The target is an AsnC family transcriptional regulator from Thermoprotei, possibly a single domain of it, and the binder is a nanobody (VHH). The site combines a strand of the target with a neighbouring helix and nearby loops. All structures and effects on binding described here are computer predictions rather than measurements.

Target sequence: MAKSAAIVLIQTEIGAESKVLDELYKIPEVKEAYVVYGTYDVVVKIEAEALEKIREIVTNHVRRLPDIRTTVTMIVVEERMKSSPSH

Starting nanobody: EVQLVESGGGVVQPGGSLRLSCAASGFTFSGYFMYWYRQAAGIERELIASITPLSKTDYVDSVKGRFTISRDNSENTMYLQMNSLRAEDTGLYYCAAFPAVWNPNDPDGGRMYWGQGTLVTVSS

Co-folded model of the target and the binder:
Amino acid sequence: MAKSAAIVLIQTEIGAESKVLDELYKIPEVKEAYVVYGTYDVVVKIEAEALEKIREIVTNHVRRLPDIRTTVTMIVVEERMKSSPSH
Amino acid sequence: EVQLVESGGGVVQPGGSLRLSCAASGFTFSGYFMYWYRQAAGIERELIASITPLSKTDYVDSVKGRFTISRDNSENTMYLQMNSLRAEDTGLYYCAAFPAVWNPNDPDGGRMYWGQGTLVTVSS
């Protein structure tokens, strides 16, 4: 079966958004992350070989970062990628 | 309480057909990935078919063209239609479920739920 992906919505403590972003990029399975406006403060995409691995990453690496208040994980059901230009 | 209850297993001759059902309760069925696994004697349980919350399906090669997974969200039930059955299809068939959206603090935070299985025997 295909690899799994998730979108994780993160609420941080006030003012911690950029620090949390930097720490998220230290996690190998993190593919992209954004500081956003709205109900959540950071959005991150994680790719892993299985859903259980995604749970492990969120629970043991993402949520253990300082200044994280809450997370919600949404498993990607379907993904369509627009090809990036090469050279 | 989350429950998955399989039914429809039985004894069938090679080339025959069976339809398995998995009745689900205790969670919002439409928000779950659903799976069929099977386990032959002496072998690890193997994933054979999956269906997403949006009803996209996937199969292992050994069952493609013969098995069809489906779901009816209004009845909280997943199905496996098994056609052209072979002796190698004999085994215990399990329903499984995994939530599409979860929070690690929830009791259901990203865990797989399993049924108890229904036996399929393909023999002369």
């Amino acid at each position: 079966m295909a690899k799994s992906a998730a979108i994780v919505l993160i609420q941080t403590e006030i003012g911690a958004e950029s620090k949390v972003l930097d720490e998220l990029y230290k996690i190998p399975e993190v593919k992209e992350a954004y500081v956003v406006y709205g109900t959540y403060d950071v959005v991150v995409k994680i790719e892993a070989e299985a859903l259980e691995k995604i749970r492990e990453i969120v629970t043991n690496h993402v949520r253990r970062l300082p200044d994280i208040r809450t997370t919600v994980t949404m498993i990607v059901v379907e993904e369509r990628m627009k090809s990036s230009p090469s050279h | 309480e989350v429950q998955l209850v399989e039914s429809g297993g039985g004894v069938v001759q090679p080339g025959g057909s069976l339809r398995l059902s998995c009745a689900a309760s205790g969670f919002t069925f439409s928000g779950y990935f659903m799976y069929w696994y099977r386990q032959a004697a002496g072998i690890e349980r193997e994933l054979i078919a999956s269906i997403t919350p949006l009803s996209k399906t996937d199969y292992v090669d050994s069952v493609k063209g013969r098995f069809t997974i489906s779901r009816d969200n209004s009845e909280n039930t997943m199905y496996l239609q098994m056609n052209s059955l072979r002796a190698e299809d004999t085994g215990l068939y399990y329903c499984a479920a995994f939530p599409a959206v979860w929070n690690p603090n929830d009791p259901d935070g990203g865990r797989m739920y399993w049924g108890q299985g229904t036996l399929v025997t393909v023999s002369s």

Numbering runs sequentially along each chain and follows no antibody scheme. On the target, the strand spans Arg69 to Ile75, the helix presents Leu51 and Arg55, and loops supply Arg63 and Val77. In the starting nanobody, CDR3 residues Ala100 and Trp102 pair their backbones with that strand, while CDR1 and CDR2 gather around target Val77.

## Variant 1: G31N, K56R

Gly31 in CDR1 has no steady target contact, while Lys56 in CDR2 forms a salt bridge with target Glu78 and lies near the like-charged Arg80. Changing both is predicted to be damaging. The complex cannot be modelled reliably, so the cause is unresolved, and the starting design remains the current lead.

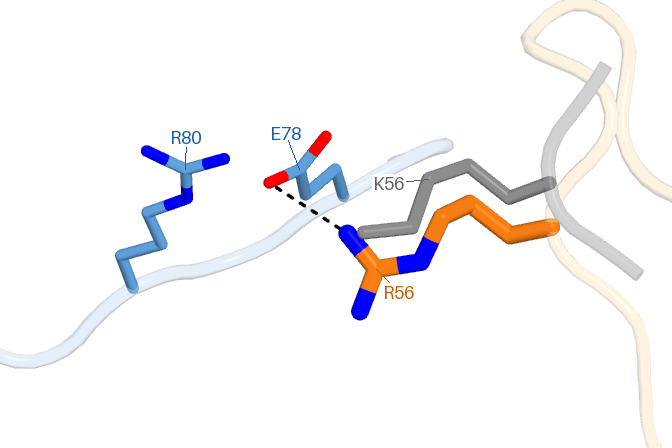
K56R is shown near target Glu78 and Arg80, with the old side chain in gray, the new one in orange and target residues in blue. The close-ups each come from a single predicted structure, whose polar contacts are dashed; only those that persist from model to model count as bonds in the text.

## Variant 2: L54S

Leu54 in CDR2 rests against target Val77. Serine here is predicted to be severely damaging, and no dependable binding arrangement emerges. A small polar side chain probably cannot replace leucine's hydrophobic cover over the valine.

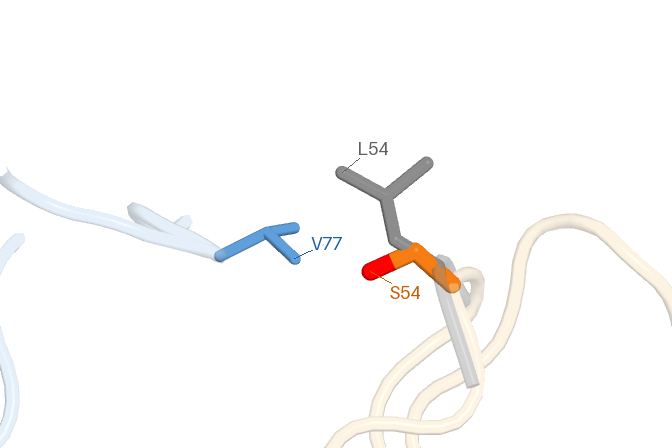
L54S is shown beside target Val77.

## Variant 3: F98T, N103Y

In CDR3, Phe98 contacts target Leu51, and Asn103 grazes target Thr71. The pair of changes is predicted to be tolerated, with no net gain. Tyr103 reaches target Val72, but Thr98 only brushes Leu51, and contacts with target Val58, Arg63 and Glu78 lapse. Gains and losses may cancel.

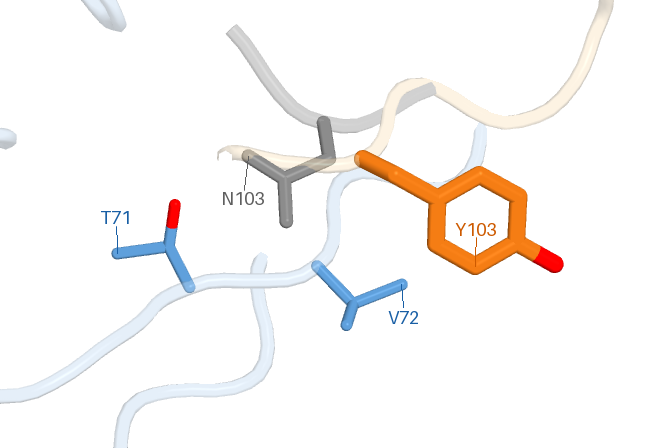
N103Y appears with target Thr71 and Val72.

## Variant 4: P104A

Pro104 in CDR3 lies against target Arg63. Alanine is predicted to be advantageous, and this variant becomes the current lead. Ala104 keeps that contact, meets target Thr71 and forms a backbone-to-backbone hydrogen bond with it. Unlike proline, alanine has a backbone NH, which probably lets the loop extend its pairing with the strand.

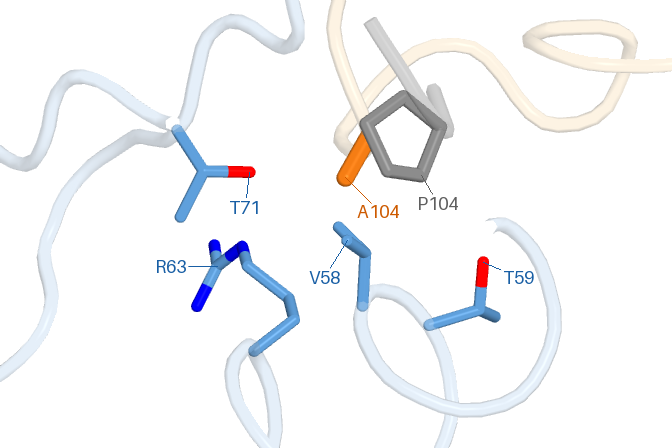
P104A is shown among target Val58, Thr59, Arg63 and Thr71.

## Variant 5: N103T

Binder Asn103 makes only glancing contact with target Thr71 and Val72. Threonine is predicted to be tolerated but is not carried forward. Its contacts are equally marginal, suggesting that this side chain contributes little.

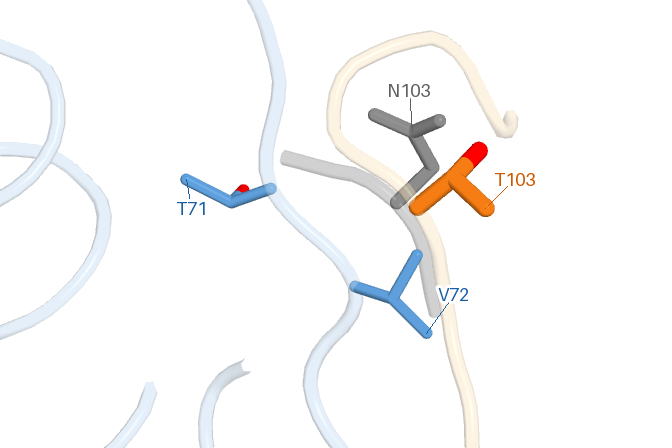
N103T is shown next to target Thr71 and Val72.

## Variant 6: F98I

In the current lead, Phe98 spans target Leu51 and Ile75. The change to isoleucine is predicted to be damaging. Ile98 retains only Leu51, although binder Trp102 gains contact with target Ile54. A broad aromatic ring probably fills this hydrophobic space better than a shorter, branched chain.

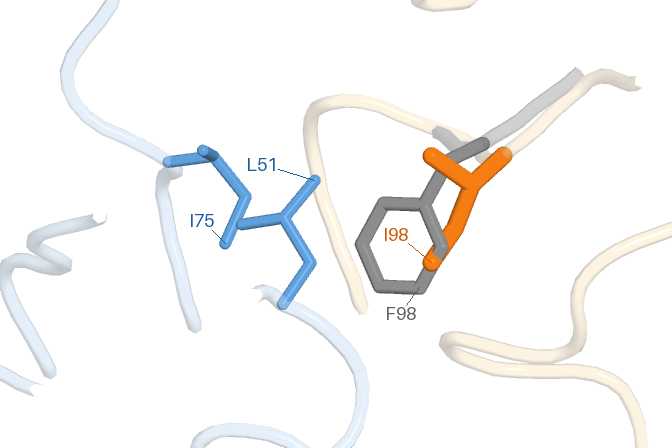
F98I appears with target Leu51 and Ile75.

## Variant 7: L54I, D108S

Binder Leu54 covers target Val77, and Asp108 in CDR3 skims target Arg55. These changes are predicted to be tolerated, leaving the current lead in place. Ile54 still covers the valine, consistent with a need for hydrophobic bulk. Ser108 has no steady contact, and binder Gly109 loses its backbone hydrogen bond to Arg55.

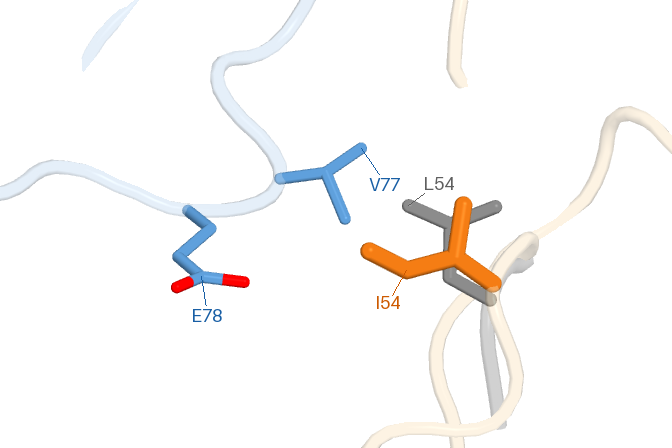
L54I is shown near target Val77 and Glu78.

## Variant 8: R111P

Arg111, late in CDR3, lightly touches target Arg55. Proline at this position is predicted to be severely damaging. Pro111 makes no steady contact, and the bond from binder Gly109 to Arg55 disappears. Variant 7 loses that bond without penalty, so the likelier cause is that proline's constrained backbone distorts the loop.

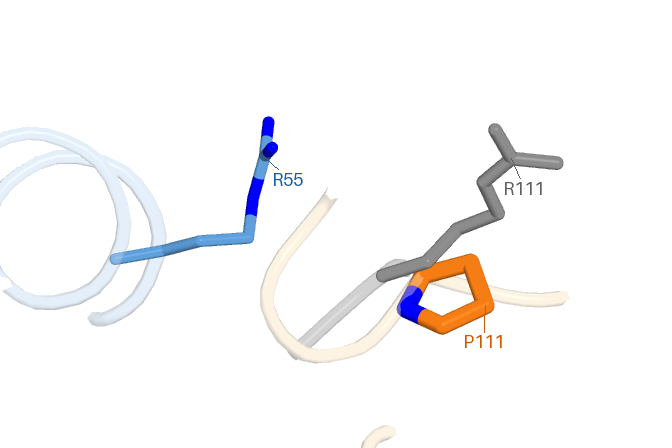
R111P is shown with target Arg55.

## Variant 9: A100N

Binder Ala100 shares a backbone hydrogen bond with target Ile75. Asparagine is predicted to be damaging. The bond persists, so the contacts do not explain the result, though a larger polar group may sit poorly in these hydrophobic surroundings.

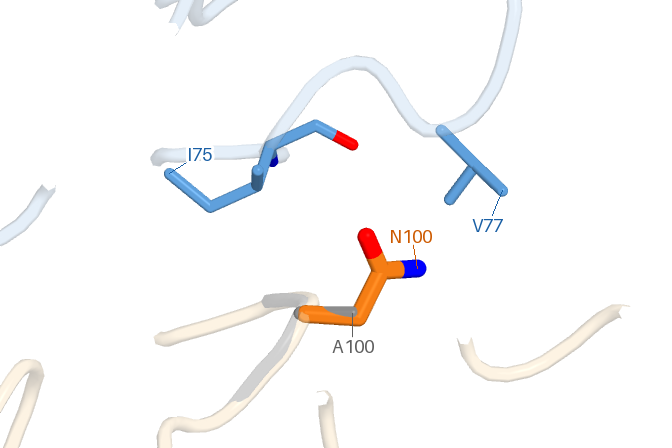
A100N appears beside target Ile75 and Val77.

## Variant 10: Y35W, F98Y, A104D

Tyr35 in CDR1 grazes target Leu51, binder Phe98 contacts target Leu51 and Ile75, and binder Ala104 engages target Arg63 and Thr71. Together the changes are predicted to be advantageous, and all three enter the current lead.

Trp35 now rests against Leu51, while Tyr98 keeps both ring contacts and hydrogen-bonds to the Leu51 backbone. Asp104 forms a salt bridge with Arg63 and hydrogen bonds to the backbone and side chain of Thr71. Binder Asn103 and Arg111 also settle against target Val72 and Arg55, respectively. Fuller hydrophobic cover and complementary charge are both plausible reasons, but this variant cannot separate them.

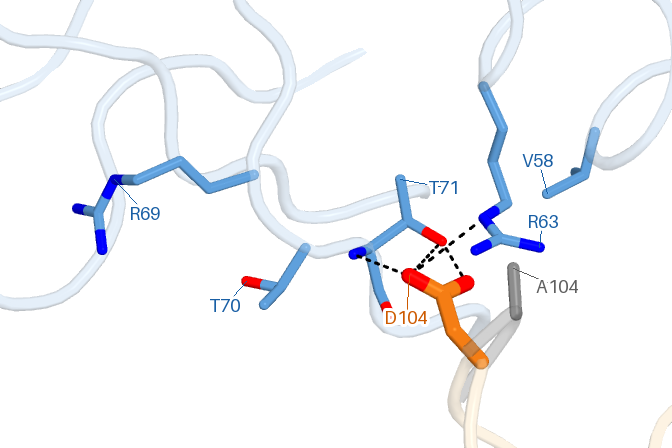
A104D is shown among target Val58, Arg63, Arg69, Thr70 and Thr71.

## Variant 11: F33N, Y98N, P99M

Phe33 in CDR1 covers target Ile75 and Val77. In CDR3, Tyr98 contacts target Leu51 and Ile75, and Pro99 brushes the latter. The combination is predicted to be severely damaging and yields no reliable model of the complex. Removing two aromatic rings from a hydrophobic surface is a likely cause, though losing proline could also reshape the loop.

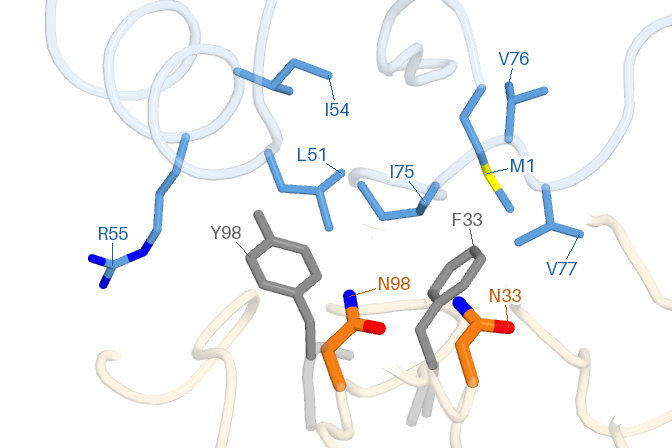
F33N and Y98N are shown with target residues including Leu51, Ile75 and Val77.

## Variant 12: N103T

Binder Asn103 now lies against target Val72. In this setting, threonine is again predicted to be tolerated and is not adopted. It preserves the contact, which apparently does not depend on asparagine's amide.

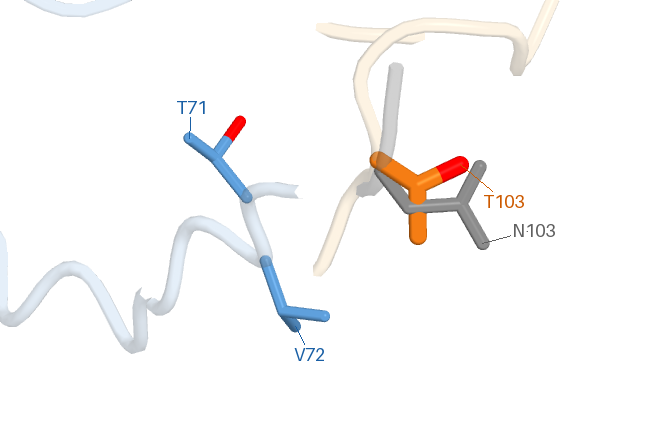
N103T appears alongside target Thr71 and Val72.

## Variant 13: Y98H, D104T

Binder Tyr98 contacts target Ile75 and hydrogen-bonds to target Leu51, while binder Asp104 bonds to target Arg63 and Thr71. Replacing both is predicted to be damaging. His98 keeps only nonpolar contact with Leu51, and Thr104 pairs with the Thr71 backbone but offers no salt bridge. Contacts around target Arg55 also shift. The smaller ring, the missing charge or both could be responsible.

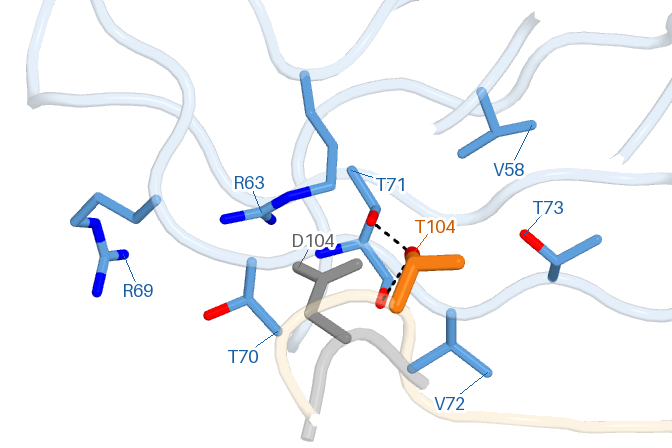
D104T is shown with target residues including Arg63, Thr71 and Thr73.

## Variant 14: Y98F

Binder Tyr98 lies against target Leu51 and Ile75 and hydrogen-bonds to the Leu51 backbone. Removing its hydroxyl is predicted to be tolerated, and the current lead is unchanged. Phe98 retains Leu51 contact, while binder Asp104 trades its salt bridge for contacts with target Val58 and Thr73. The hydroxyl appears dispensable, so the gain in variant 10 probably owes more to Y35W, A104D or both.

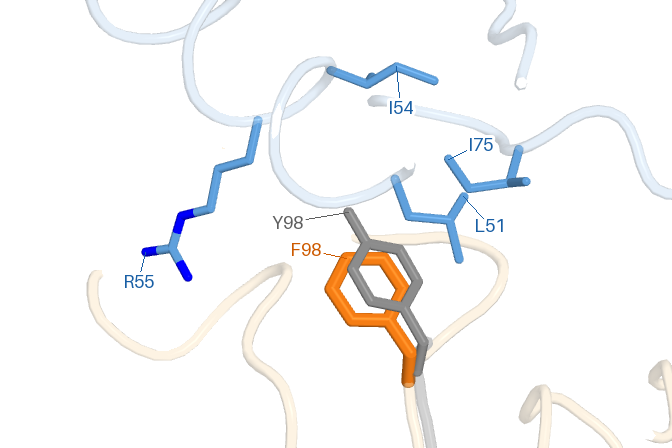
Y98F appears among target Leu51, Ile54, Arg55 and Ile75.

## Variant 15: P53A, A100M, N103M

Pro53 in CDR2 touches target Val77, binder Ala100 pairs with target Ile75, and binder Asn103 meets target Val72. This set is predicted to be severely damaging. Both methionines preserve the old contacts, but binder Ala53 and Leu54 disengage from Val77, and binder Asp104 loses a hydrogen bond to target Thr71. Proline may hold CDR2 in shape, or position 100 may resist bulk, as variant 9 also suggests.

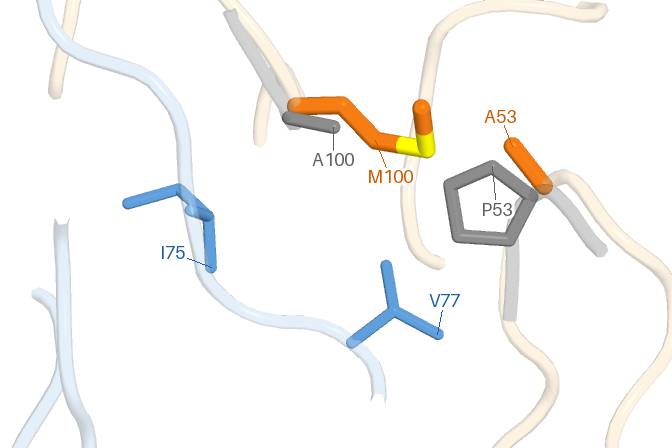
A100M and P53A are shown near target Ile75 and Val77.

## Variant 16: Y98F, R111Y

Binder Tyr98 spans target Leu51 and Ile75, and binder Arg111 sits against target Arg55, bringing two positive charges together. The pair of changes is predicted to be advantageous, and this variant becomes the current lead. Phe98 keeps both hydrophobic contacts, while Tyr111 lies against Arg55 and hydrogen-bonds to it. Since Y98F alone is neutral, R111Y probably supplies the gain by replacing repulsion with an uncharged ring that suits arginine's flat, cationic end.

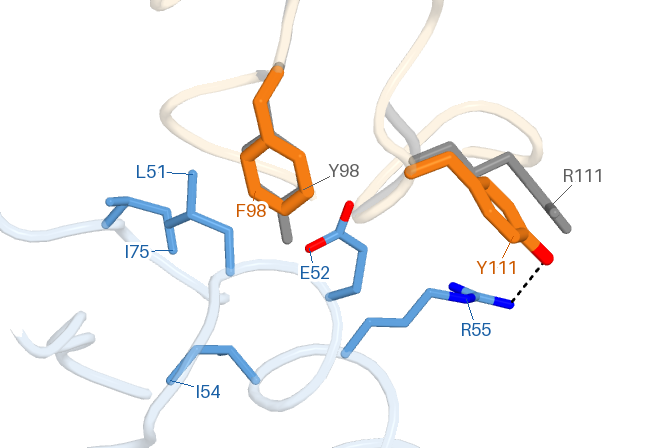
Y98F and R111Y appear with target Leu51, Glu52, Ile54, Arg55 and Ile75.

## Variant 17: W35Y, V101I, Y111R

Binder Trp35 contacts target Leu51, Val101 in CDR3 contacts target Met74, and binder Tyr111 bonds to target Arg55. Changing all three is predicted to be damaging. Ile101 adds contact with target Val72, but Tyr35 and Arg111 only graze their partners, and binder Asp104 loses its salt bridge. The two reversions plausibly account for the decline, although the effect of V101I is not isolated.

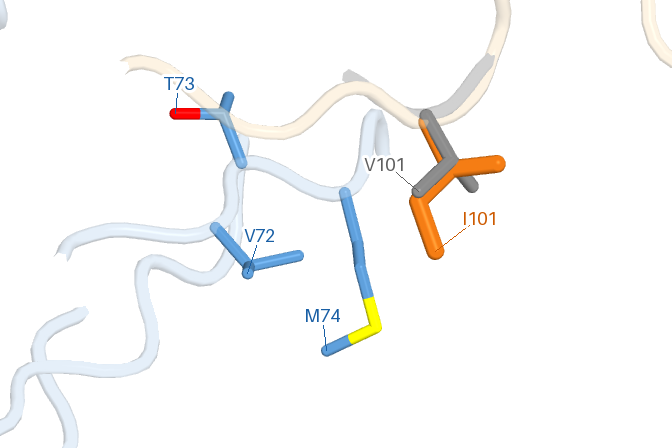
V101I is shown beside target Val72, Thr73 and Met74.

## Variant 18: F98L, D104G, Y111L

Binder Phe98 covers target Leu51 and Ile75, binder Asp104 engages target Arg63, Thr70 and Thr71, and binder Tyr111 holds target Arg55. The three changes are predicted to be severely damaging. Leu98 loses Ile75, Gly104 keeps only the backbone bond to Thr71, and Leu111 touches Arg55 without hydrogen bonding. The losses probably accumulate, and glycine may also loosen the loop.

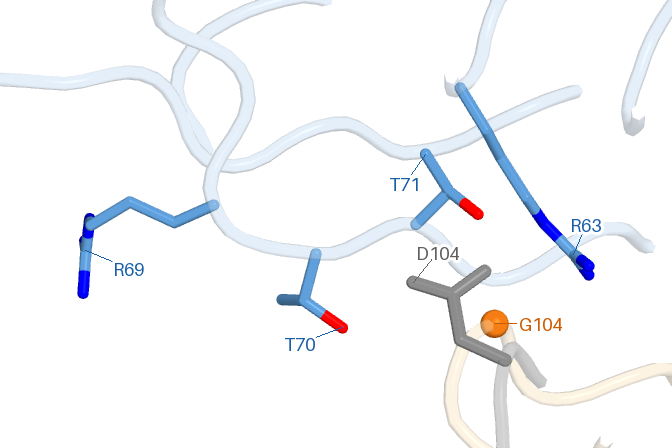
D104G appears with target Arg63, Arg69, Thr70 and Thr71.

## The resulting design

Variant 16 is the best design overall and is predicted to be far better than the start. Its net changes are Y35W, P104D and R111Y.

Final nanobody: EVQLVESGGGVVQPGGSLRLSCAASGFTFSGYFMWWYRQAAGIERELIASITPLSKTDYVDSVKGRFTISRDNSENTMYLQMNSLRAEDTGLYYCAAFPAVWNDNDPDGGYMYWGQGTLVTVSS

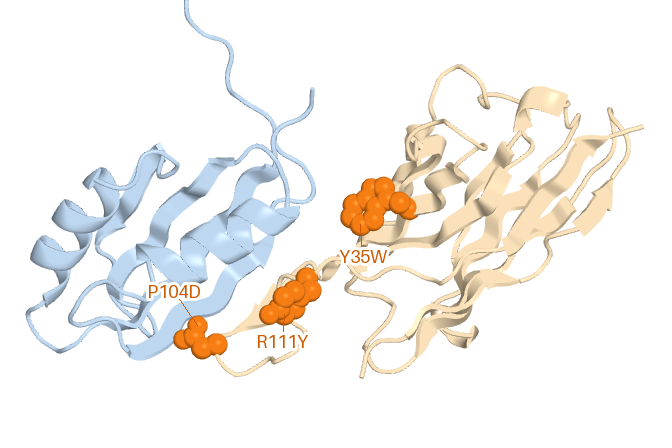
The whole final complex shows the target in pale blue, the binder in pale orange and side chains that differ from the start as orange spheres.

## What the target wants from a binder

The predictions favor a CDR3 whose backbone at positions 100, 102 and 104 pairs with target Ile75, Thr73 and Thr71. Along this stretch they favor a small Ala100 and an acidic Asp104 facing target Arg63. Binder Val101 and Trp102 add nonpolar contact, and position 103 is comparatively permissive.

Around the strand, the models favor hydrophobic cover: binder Trp35 and a phenylalanine or tyrosine at 98 on target Leu51, and binder Phe33, Pro53 and a leucine or isoleucine at 54 around target Val77. Opposite target Arg55, they prefer tyrosine at 111 to another positive charge.

On the binder, the predictions argue against proline at 104 or 111, a small polar residue at 54, extra bulk at 100 and stripping aromatic rings from the hydrophobic patch.